# Side-chain swaps in a nanobody against a glutaredoxin family protein

A methionine, set in a helical stretch just ahead of a short loop and a β-strand, distinguishes this site on a glutaredoxin family protein from Gammaproteobacteria. The binder is a nanobody, numbered sequentially along its chain. All structures and effects described here come from computational prediction of the interface, not from measurement.

Target sequence: MTRRVAKLYVTDDCSLCDIALDMLIRSKVMSGVVLTTVDVALDDDLFTTYGDLIPVLAYAGNTMNWPFTMTDIESFIAQSEKRS

Starting nanobody: QVQLVESGGGLVQTGGSLRLSCAASGRTFEIKGVGWFRQAPGKEREFVSSIWLSGGRTFYANSVKGRFTISRDNAKNTVYLQMNSLKAEDTAVYYCAATTDPNVVIINDDAVDYWGQGTQVTVSS

Computed backbone of the complex, before any changes:
């Protein structure tokens, strides 16, 4: 079983990204999931793909764009687990 | 290897304050983030707070936000947890935790590469 890793695509000085991080910290569904961040400003392809969409949560090959709620995070992680 | 040693625990009355220290030794340059967890008797260990060492960004569990402050002193390789307005539910063994991955946010046990041995905090009514 590989380590369960989620990515949050972000930039520095992003208030929406801060809100998303606070949501993830408070979400119990993240138990057992390692949260990482990816700074899209450091990669031209990532910036083109995600720069207007951040914060973007990625897990198990799926993505969920802002805006999202804590309920959306729960559903997203649960649905992605079923299709792992 | 990295070693983490907690100190500063003890007995304190409700409404009081306490400061925990986590001193790091060994290959301290590998440490990229430090956090605090706690475990009350009969409960699972839970996240309290963490700090990203490169930028100093901090994170807090909702239950401690506004009451606890995490900080660091890089010259001493030490991270602190200032605990104010203490409540009975803060009673627990507090563990220092570290990650060596600069992209990882410490929010749960799975993020942790190194653990300390723990220090007891007891809040009496």
């Amino acid at each position: 079983m590989t380590r369960r890793v989620a990515k949050l695509y972000v930039t520095d000085d992003c208030s929406l990204c801060d809100i998303a991080l606070d949501m993830l910290i408070r979400s119990k569904v993240m138990s057992g999931v390692v949260l990482t961040t990816v700074d899209v400003a450091l990669d031209d392809d990532l910036f083109t793909t995600y720069g207007d969409l951040i914060p973007v949560l990625a897990y198990a090959g799926n993505t969920m764009n802002w805006p999202f709620t804590m309920t959306d995070i729960e559903s997203f992680i649960a649905q992605s687990e079923k299709r792992s | 290897q990295v070693q983490l040693v907690e100190s500063g625990g003890g007995l304190v009355q409700t409404g009081g304050s306490l400061r925990l220290s986590c001193a790091a030794s060994g290959r301290t340059f590998e440490i990229k983030g430090v956090g605090w967890f706690r475990q009350a008797p009969g409960k699972e260990r839970e996240f309290v707070s963490s700090i990203w060492l490169s930028g100093g960004r901090t994170f807090y569990a909702n239950s401690v936000k506004g009451r606890f402050t995490i900080s660091r002193d890089n010259a001493k390789n030490t991270v602190y947890l200032q605990m104010n307005s203490l409540k009975a539910e803060d009673t627990a063994v507090y563990y220092c935790a570290a990650t060596t991955d600069p992209n990882v946010v410490i929010i749960n046990d799975d993020a942790v590469d190194y653990w300390g041995q723990g220090t007891q905090v007891t809040v009496s009514s």

In the starting model, the binder's CDR2 and nearby framework face the target helix bearing Asp18, Leu21, Asp22, Ile25 and Arg26. CDR3 pairs with the target strand at Leu35 and Thr37 and reaches back to target residues Met30 to Val33. Each round alters the working design, the best so far, and is compared with it.

## Round 1: Arg57 to Lys, Phe59 to Tyr, Ile107 to Pro, Asp110 to Leu

The predicted effect of these swaps is strongly unfavorable for binding. No reliable placement emerges, so only the old contacts can be described. In CDR2, Arg57 forms a salt bridge with target Asp18, and Phe59 rests on target Leu21 and Ile25. In CDR3, Ile107 lies against target Ile25, Met30 and Leu35, and Asp110 hydrogen-bonds to the backbone of target Gly32. Proline could distort the loop, but no swap can be blamed individually. The starting design stays.

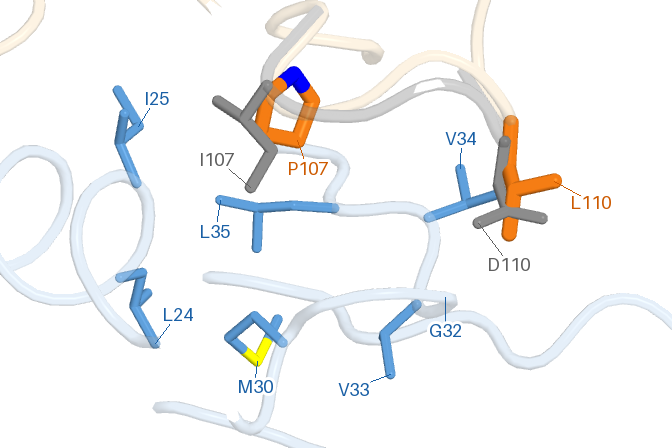
Asp110 to Leu and Ile107 to Pro near target Ile25, Met30, Gly32 and Leu35, with old side chains gray, new ones orange and target residues blue. These views use one predicted model apiece and draw its polar contacts as dashes; the discussion ignores those that don't recur across predictions.

## Round 2: Lys32 to Gly, Trp52 to Leu, Val104 to Thr, Asp110 to Asn

Were the binder to take on these swaps, the predicted result would be better binding. Binder position 32, in CDR1, has no lasting contact either way. Leu52 only grazes target Thr37, where tryptophan packed, and Thr104 trades valine's packing against target Val34 for light contact along the strand. Asn110 stays against target Gly32 without the hydrogen bond.

The swapped positions thus lose contact, but binder Arg57 gains a hydrogen bond to the backbone of target Thr11 and packing against target Leu21. Better seating of that arginine may explain the gain. All four swaps are carried forward.

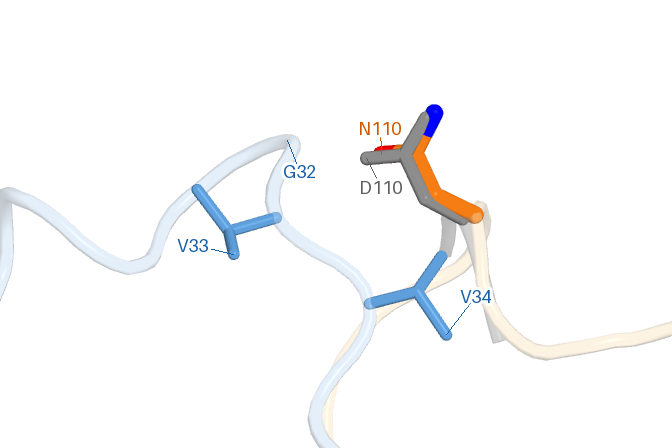
Asp110 to Asn beside target Gly32, Val33 and Val34.

## Round 3: Arg57 to Tyr, Asp101 to Lys, Ile107 to Leu, Asn110 to Ala

Judged against the working design, this set confers diminished predicted binding. Tyr57 gives up arginine's contacts and merely brushes target Leu42. Leu107 lies on target Leu35 and Thr36, away from Ile25 and Met30, and binder Val105 stops packing against target Leu35. Lys101 newly reaches target Val34, and Ala110 covers target Gly32 to Val34, but these additions apparently cannot offset the losses on the helices. The swaps are dropped.

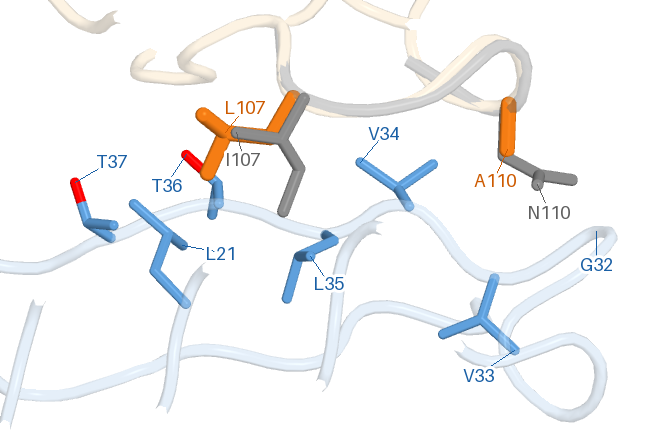
Ile107 to Leu and Asn110 to Ala near target Gly32 to Thr37, with the old binder laid onto the new pose.

## Round 4: Gly33 to Ser

Under this CDR1 swap, the modelled affinity moves downward. Neither residue holds a steady contact with the target, so the contacts do not explain the loss. The binder keeps Gly33.

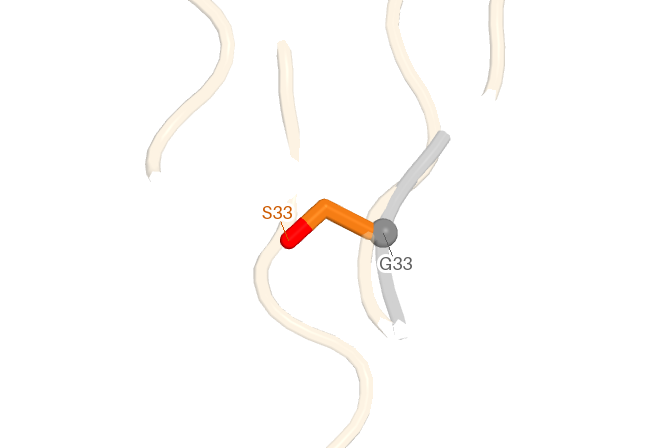
Gly33 to Ser in the binder, with no target residue close enough to draw.

## Round 5: Phe59 to Met, Val105 to Tyr

The computed effect of this pair is strongly unfavorable. Met59 retains target Leu21 but loses Ile25. Val105 had rested on target Leu35 and shared backbone hydrogen bonding with it, whereas Tyr105 lies against target Thr37. The pose shifts, and binder Arg57 abandons target Thr11, Asp18 and Leu21 for salt bridges with target Asp12 and Asp39. The tyrosine may be too bulky to preserve the strand pairing, though its effect is not isolated. Neither swap is kept.

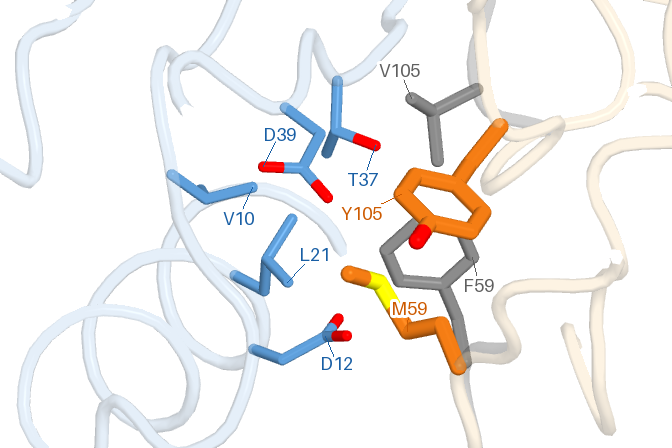
Val105 to Tyr and Phe59 to Met near target Leu21 and Thr37, with the old binder laid onto the new pose.

## Round 6: Phe59 to Leu, Asn103 to Ile, Val105 to Ala, Asn110 to Leu

With these swaps, the binder would be expected to suffer a large loss of binding. The model finds no dependable pose. The replaced residues span the interface: Phe59 covers the target helix, Asn103 and Val105 pair their backbones with target Thr37 and Leu35, and Asn110 sits against target Gly32. Backbone bonds need no particular side chain, but shrinking Phe59 and Val105 could remove the nonpolar packing that supports them. The set is discarded.

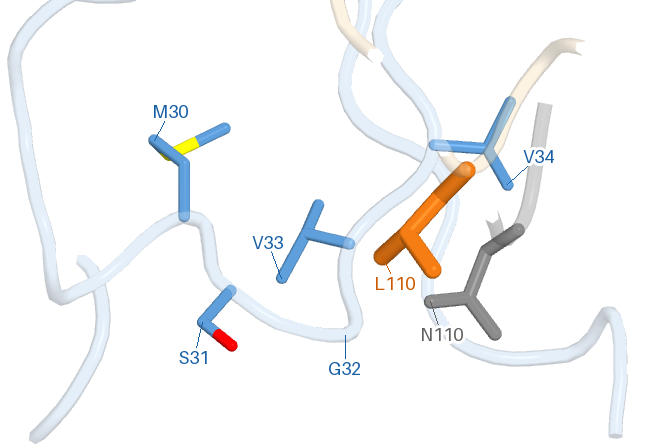
Asn110 to Leu beside target Met30 to Val34.

## Round 7: Ile107 to Phe

Relative to the working design, this CDR3 swap confers improved predicted binding. Phenylalanine meets the same target residues as isoleucine, Ile25, Met30 and Leu35, and its broad ring probably fills this hydrophobic patch more completely. Binder Asn108 also gains packing and a hydrogen bond to the backbone of target Ser31, while the backbone of binder Tyr60 bonds to target Arg26. Phe107 joins the working design.

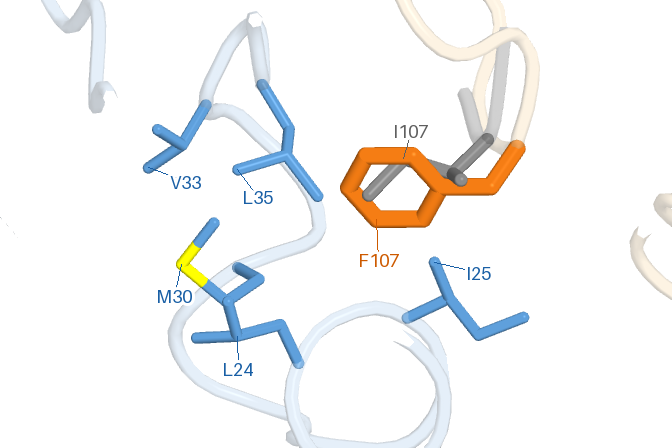
Ile107 to Phe among target Leu24, Ile25, Met30, Val33 and Leu35.

## Round 8: Phe59 to Ala, Asn108 to Asp

Under these swaps, the predicted affinity falls steeply. Ala59 loses target Leu21 and scarcely reaches Ile25. Asn108 had hydrogen-bonded to the backbone of target Met30, Ser31 and Val33, whereas Asp108 bonds only to that of Gly32. An amide can donate hydrogen bonds to backbone carbonyls and a carboxylate cannot, which may account for part of the loss. Binder Tyr60 and Asn62 also lose their bonds to target Arg26, despite new contacts from binder Val105 and Asn110. Both swaps are dropped.

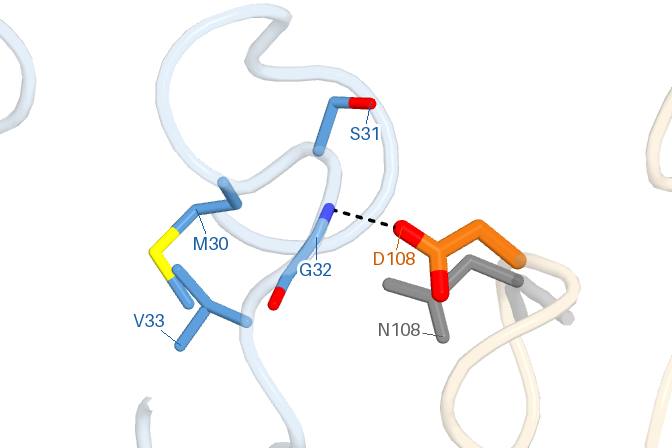
Asn108 to Asp beside target Met30, Ser31, Gly32 and Val33.

## Round 9: Thr100 to Pro

The predicted effect on binding is roughly neutral. This CDR3 position has no persistent target contact with either residue, and the loop seems to tolerate proline's rigidity here. Thr100 remains.

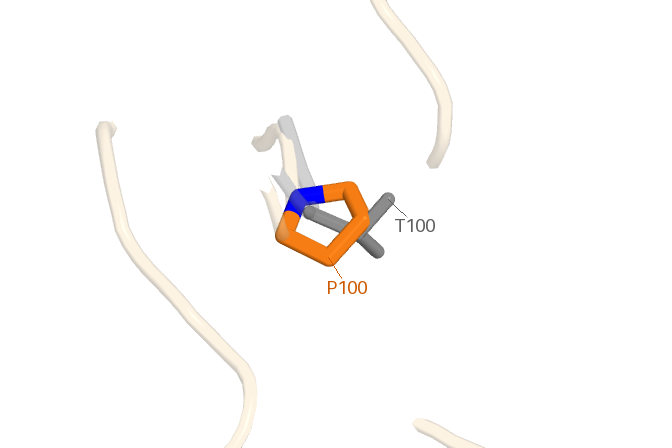
Thr100 to Pro, with no target residue within drawing range.

## Round 10: Thr99 to Asn

Were the binder to adopt this swap, the computed result would be little change in binding. One small polar residue replaces another near the start of CDR3, and neither steadily engages the target. Thr99 remains.

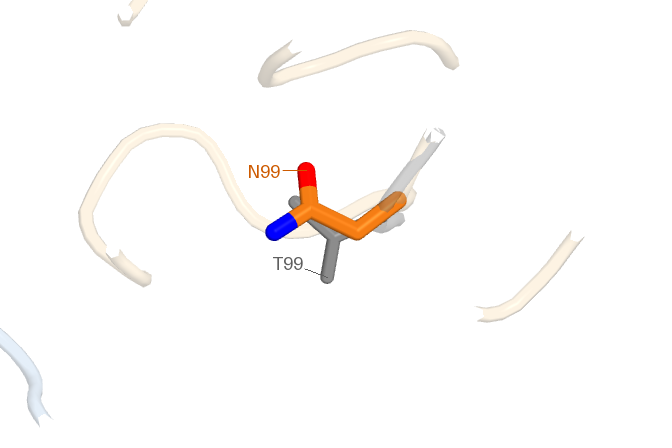
Thr99 to Asn, with no target residue near enough to show.

## Round 11: Arg57 to Gln, Asn103 to Leu, Thr104 to Val, Val105 to Thr

Against the working design, this set confers greatly diminished predicted binding. Uncharged Gln57 cannot form the salt bridge with target Asp18 and only skims target Asp12. Val104 packs against target Val34, but Leu103 and Thr105 lose their pairing with target Thr37 and Leu35, and the Thr105 backbone bonds to target Thr36 instead. The pose shifts, taking binder Phe59 off target Leu21 and Ile25. New contacts, including a salt bridge from binder Glu44 to target Lys28, appear to be poor substitutes. None of the swaps is kept.

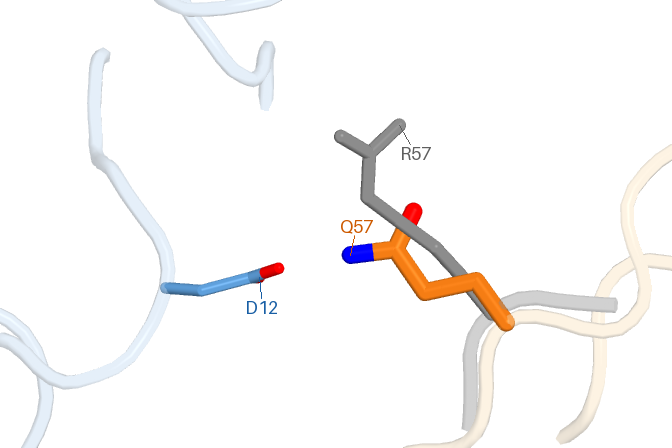
Arg57 to Gln near target Asp12, with the old binder laid onto the new pose.

## Round 12: Leu52 to Gln, Arg57 to Ser, Phe59 to Leu, Thr104 to Asn

Under this combination, the modelled affinity drops sharply. Gln52 gains a hydrogen bond to target Thr37, Leu59 still covers target Leu21 and Ile25, and Asn104 touches the strand as lightly as threonine. Short, neutral Ser57, however, loses target Thr11 and Leu21 and hardly reaches Asp18. This is the likeliest cause, although binder Asn108 also loses its packing against target Ser31. The working design stands.

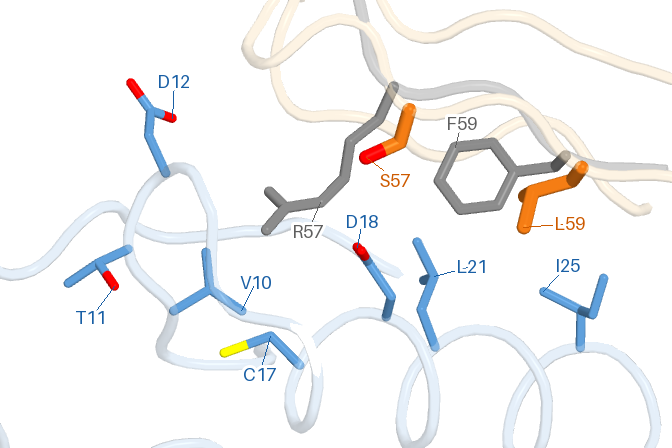
Arg57 to Ser and Phe59 to Leu near target Thr11, Asp18, Leu21 and Ile25.

## Round 13: Arg57 to Tyr

The computed effect of this swap alone is unfavorable for binding. Tyrosine preserves the packing against target Leu21 but loses the salt bridge with Asp18 and the hydrogen bond to the Thr11 backbone. Packing therefore seems insufficient here without arginine's charged, hydrogen-donating tip. Arg57 is retained.

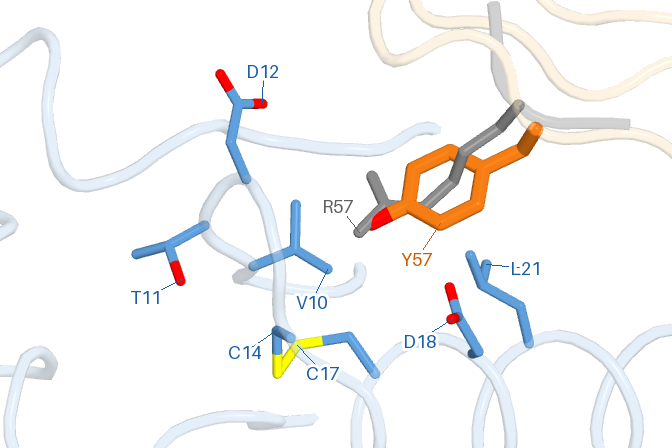
Arg57 to Tyr near target Thr11, Asp18 and Leu21.

## Round 14: Phe59 to Ile

With this swap, the expected result would be a loss of binding. Isoleucine keeps target Ile25 but no longer reaches Leu21. Binder Tyr60 loses its bond to target Arg26, and binder Asn108 its packing against target Ser31. The ring's breadth probably matters as well as its hydrophobicity. Phe59 is retained.

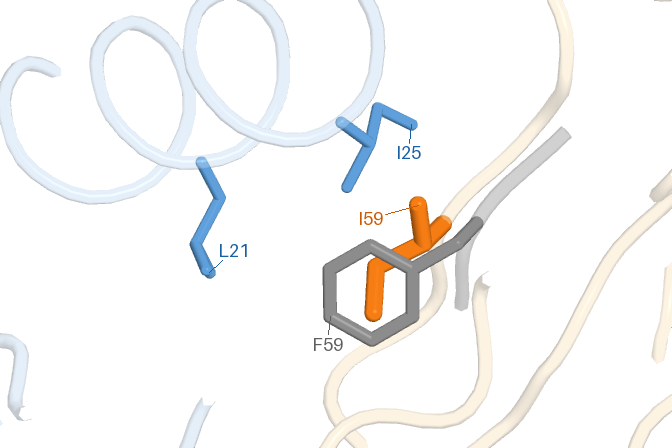
Phe59 to Ile beside target Leu21 and Ile25.

## Round 15: Thr104 to Trp

Compared with the working design, this swap confers weaker predicted binding. Where threonine lightly touches target Val34 to Thr36, tryptophan packs against target Arg3 and Val34. Binder Asn108 meanwhile loses its packing against target Ser31, suggesting that the added bulk unsettles CDR3. Thr104 stays.

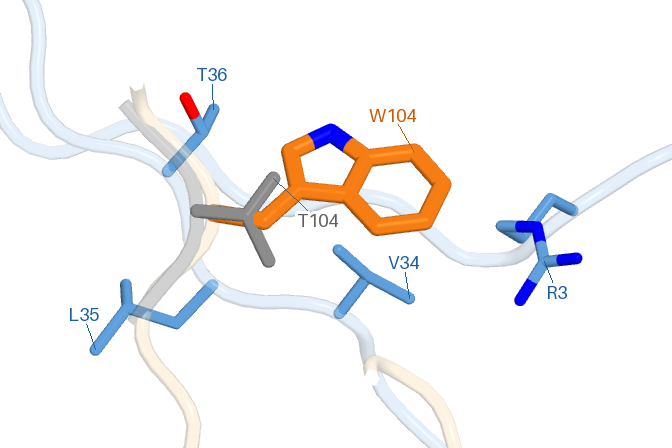
Thr104 to Trp near target Arg3, Val34, Leu35 and Thr36.

## Round 16: Leu52 to Arg, Thr104 to Val, Phe107 to Ile, Asn110 to Glu

Under these swaps, the predicted affinity declines. Arg52 hydrogen-bonds to target Thr37, Val104 packs against target Val34, and Glu110 stays on target Gly32. Ile107 meets the same patch as phenylalanine with a smaller side chain. Binder Phe47 gains target Ile25, but binder Arg57 leaves target Leu21, and the hydrogen bonds from binder Tyr60 and Asn62 to target Arg26 disappear. Undoing the swap from round 7 plausibly contributes. The set is not carried forward.

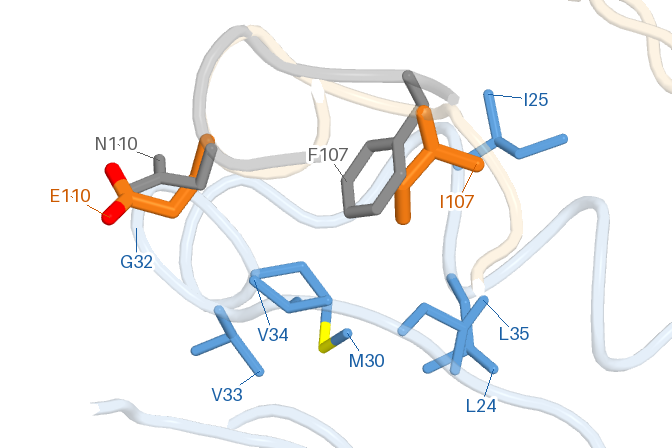
Phe107 to Ile and Asn110 to Glu near target Ile25, Met30, Gly32 and Leu35.

## Round 17: Leu53 to Gly, Asp113 to Asn

The predicted effect of this pair is favorable for binding. Neither position 53 in CDR2 nor 113 in CDR3 contacts the target steadily, before or after, so the contacts leave the gain unexplained. Changes in loop shape or net charge are possible reasons. Both swaps are carried forward.

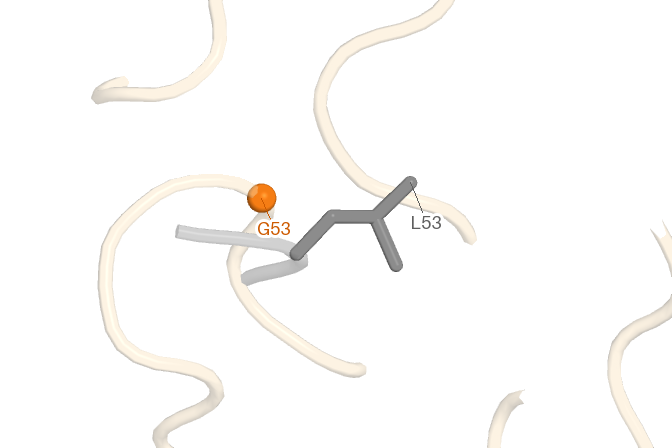
Leu53 to Gly, with no target residue close enough to draw.

## The resulting design

The best design overall comes from round 17. It carries Lys32 to Gly, Trp52 to Leu, Leu53 to Gly, Val104 to Thr, Ile107 to Phe, Asp110 to Asn and Asp113 to Asn. Its interface is confidently modelled, and it is predicted to bind far better than the starting nanobody.

Final nanobody: QVQLVESGGGLVQTGGSLRLSCAASGRTFEIGGVGWFRQAPGKEREFVSSILGSGGRTFYANSVKGRFTISRDNAKNTVYLQMNSLKAEDTAVYYCAATTDPNTVIFNDNAVNYWGQGTQVTVSS

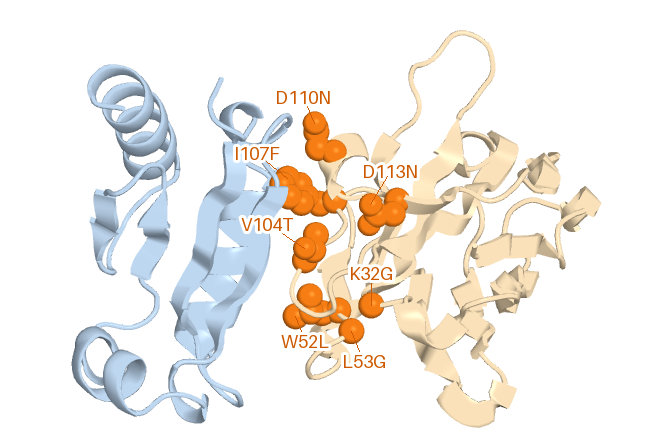
The whole final complex, with the target pale blue, the binder pale orange and side chains that differ from the start as orange spheres.

## What the target wants from a binder

The predictions favor aromatic rings on the target's hydrophobic surface: binder Phe59 across target Leu21 and Ile25, and binder Phe107 against target Ile25, Met30 and Leu35. They also favor arginine at binder position 57, which combines a salt bridge to target Asp18, a hydrogen bond to the Thr11 backbone and packing against Leu21. Single swaps support each of these choices.

Other preferences rest on combined swaps. The models favor keeping binder Asn103 and Val105 paired with the target strand at Thr37 and Leu35, and an amide at binder position 108 to bond with the target backbone at Met30, Ser31 and Val33. The framework contacts of binder Asn62 with target Arg26 and binder Lys65 with target Asp22 are present in the final model but are never tested directly.

The predictions disfavor a neutral residue at binder position 57, a smaller one at 59, tryptophan at 104, serine at 33, and combinations that pull CDR3 out of register with the target strand. New contacts at the margins are seldom predicted to repay the loss of these central ones.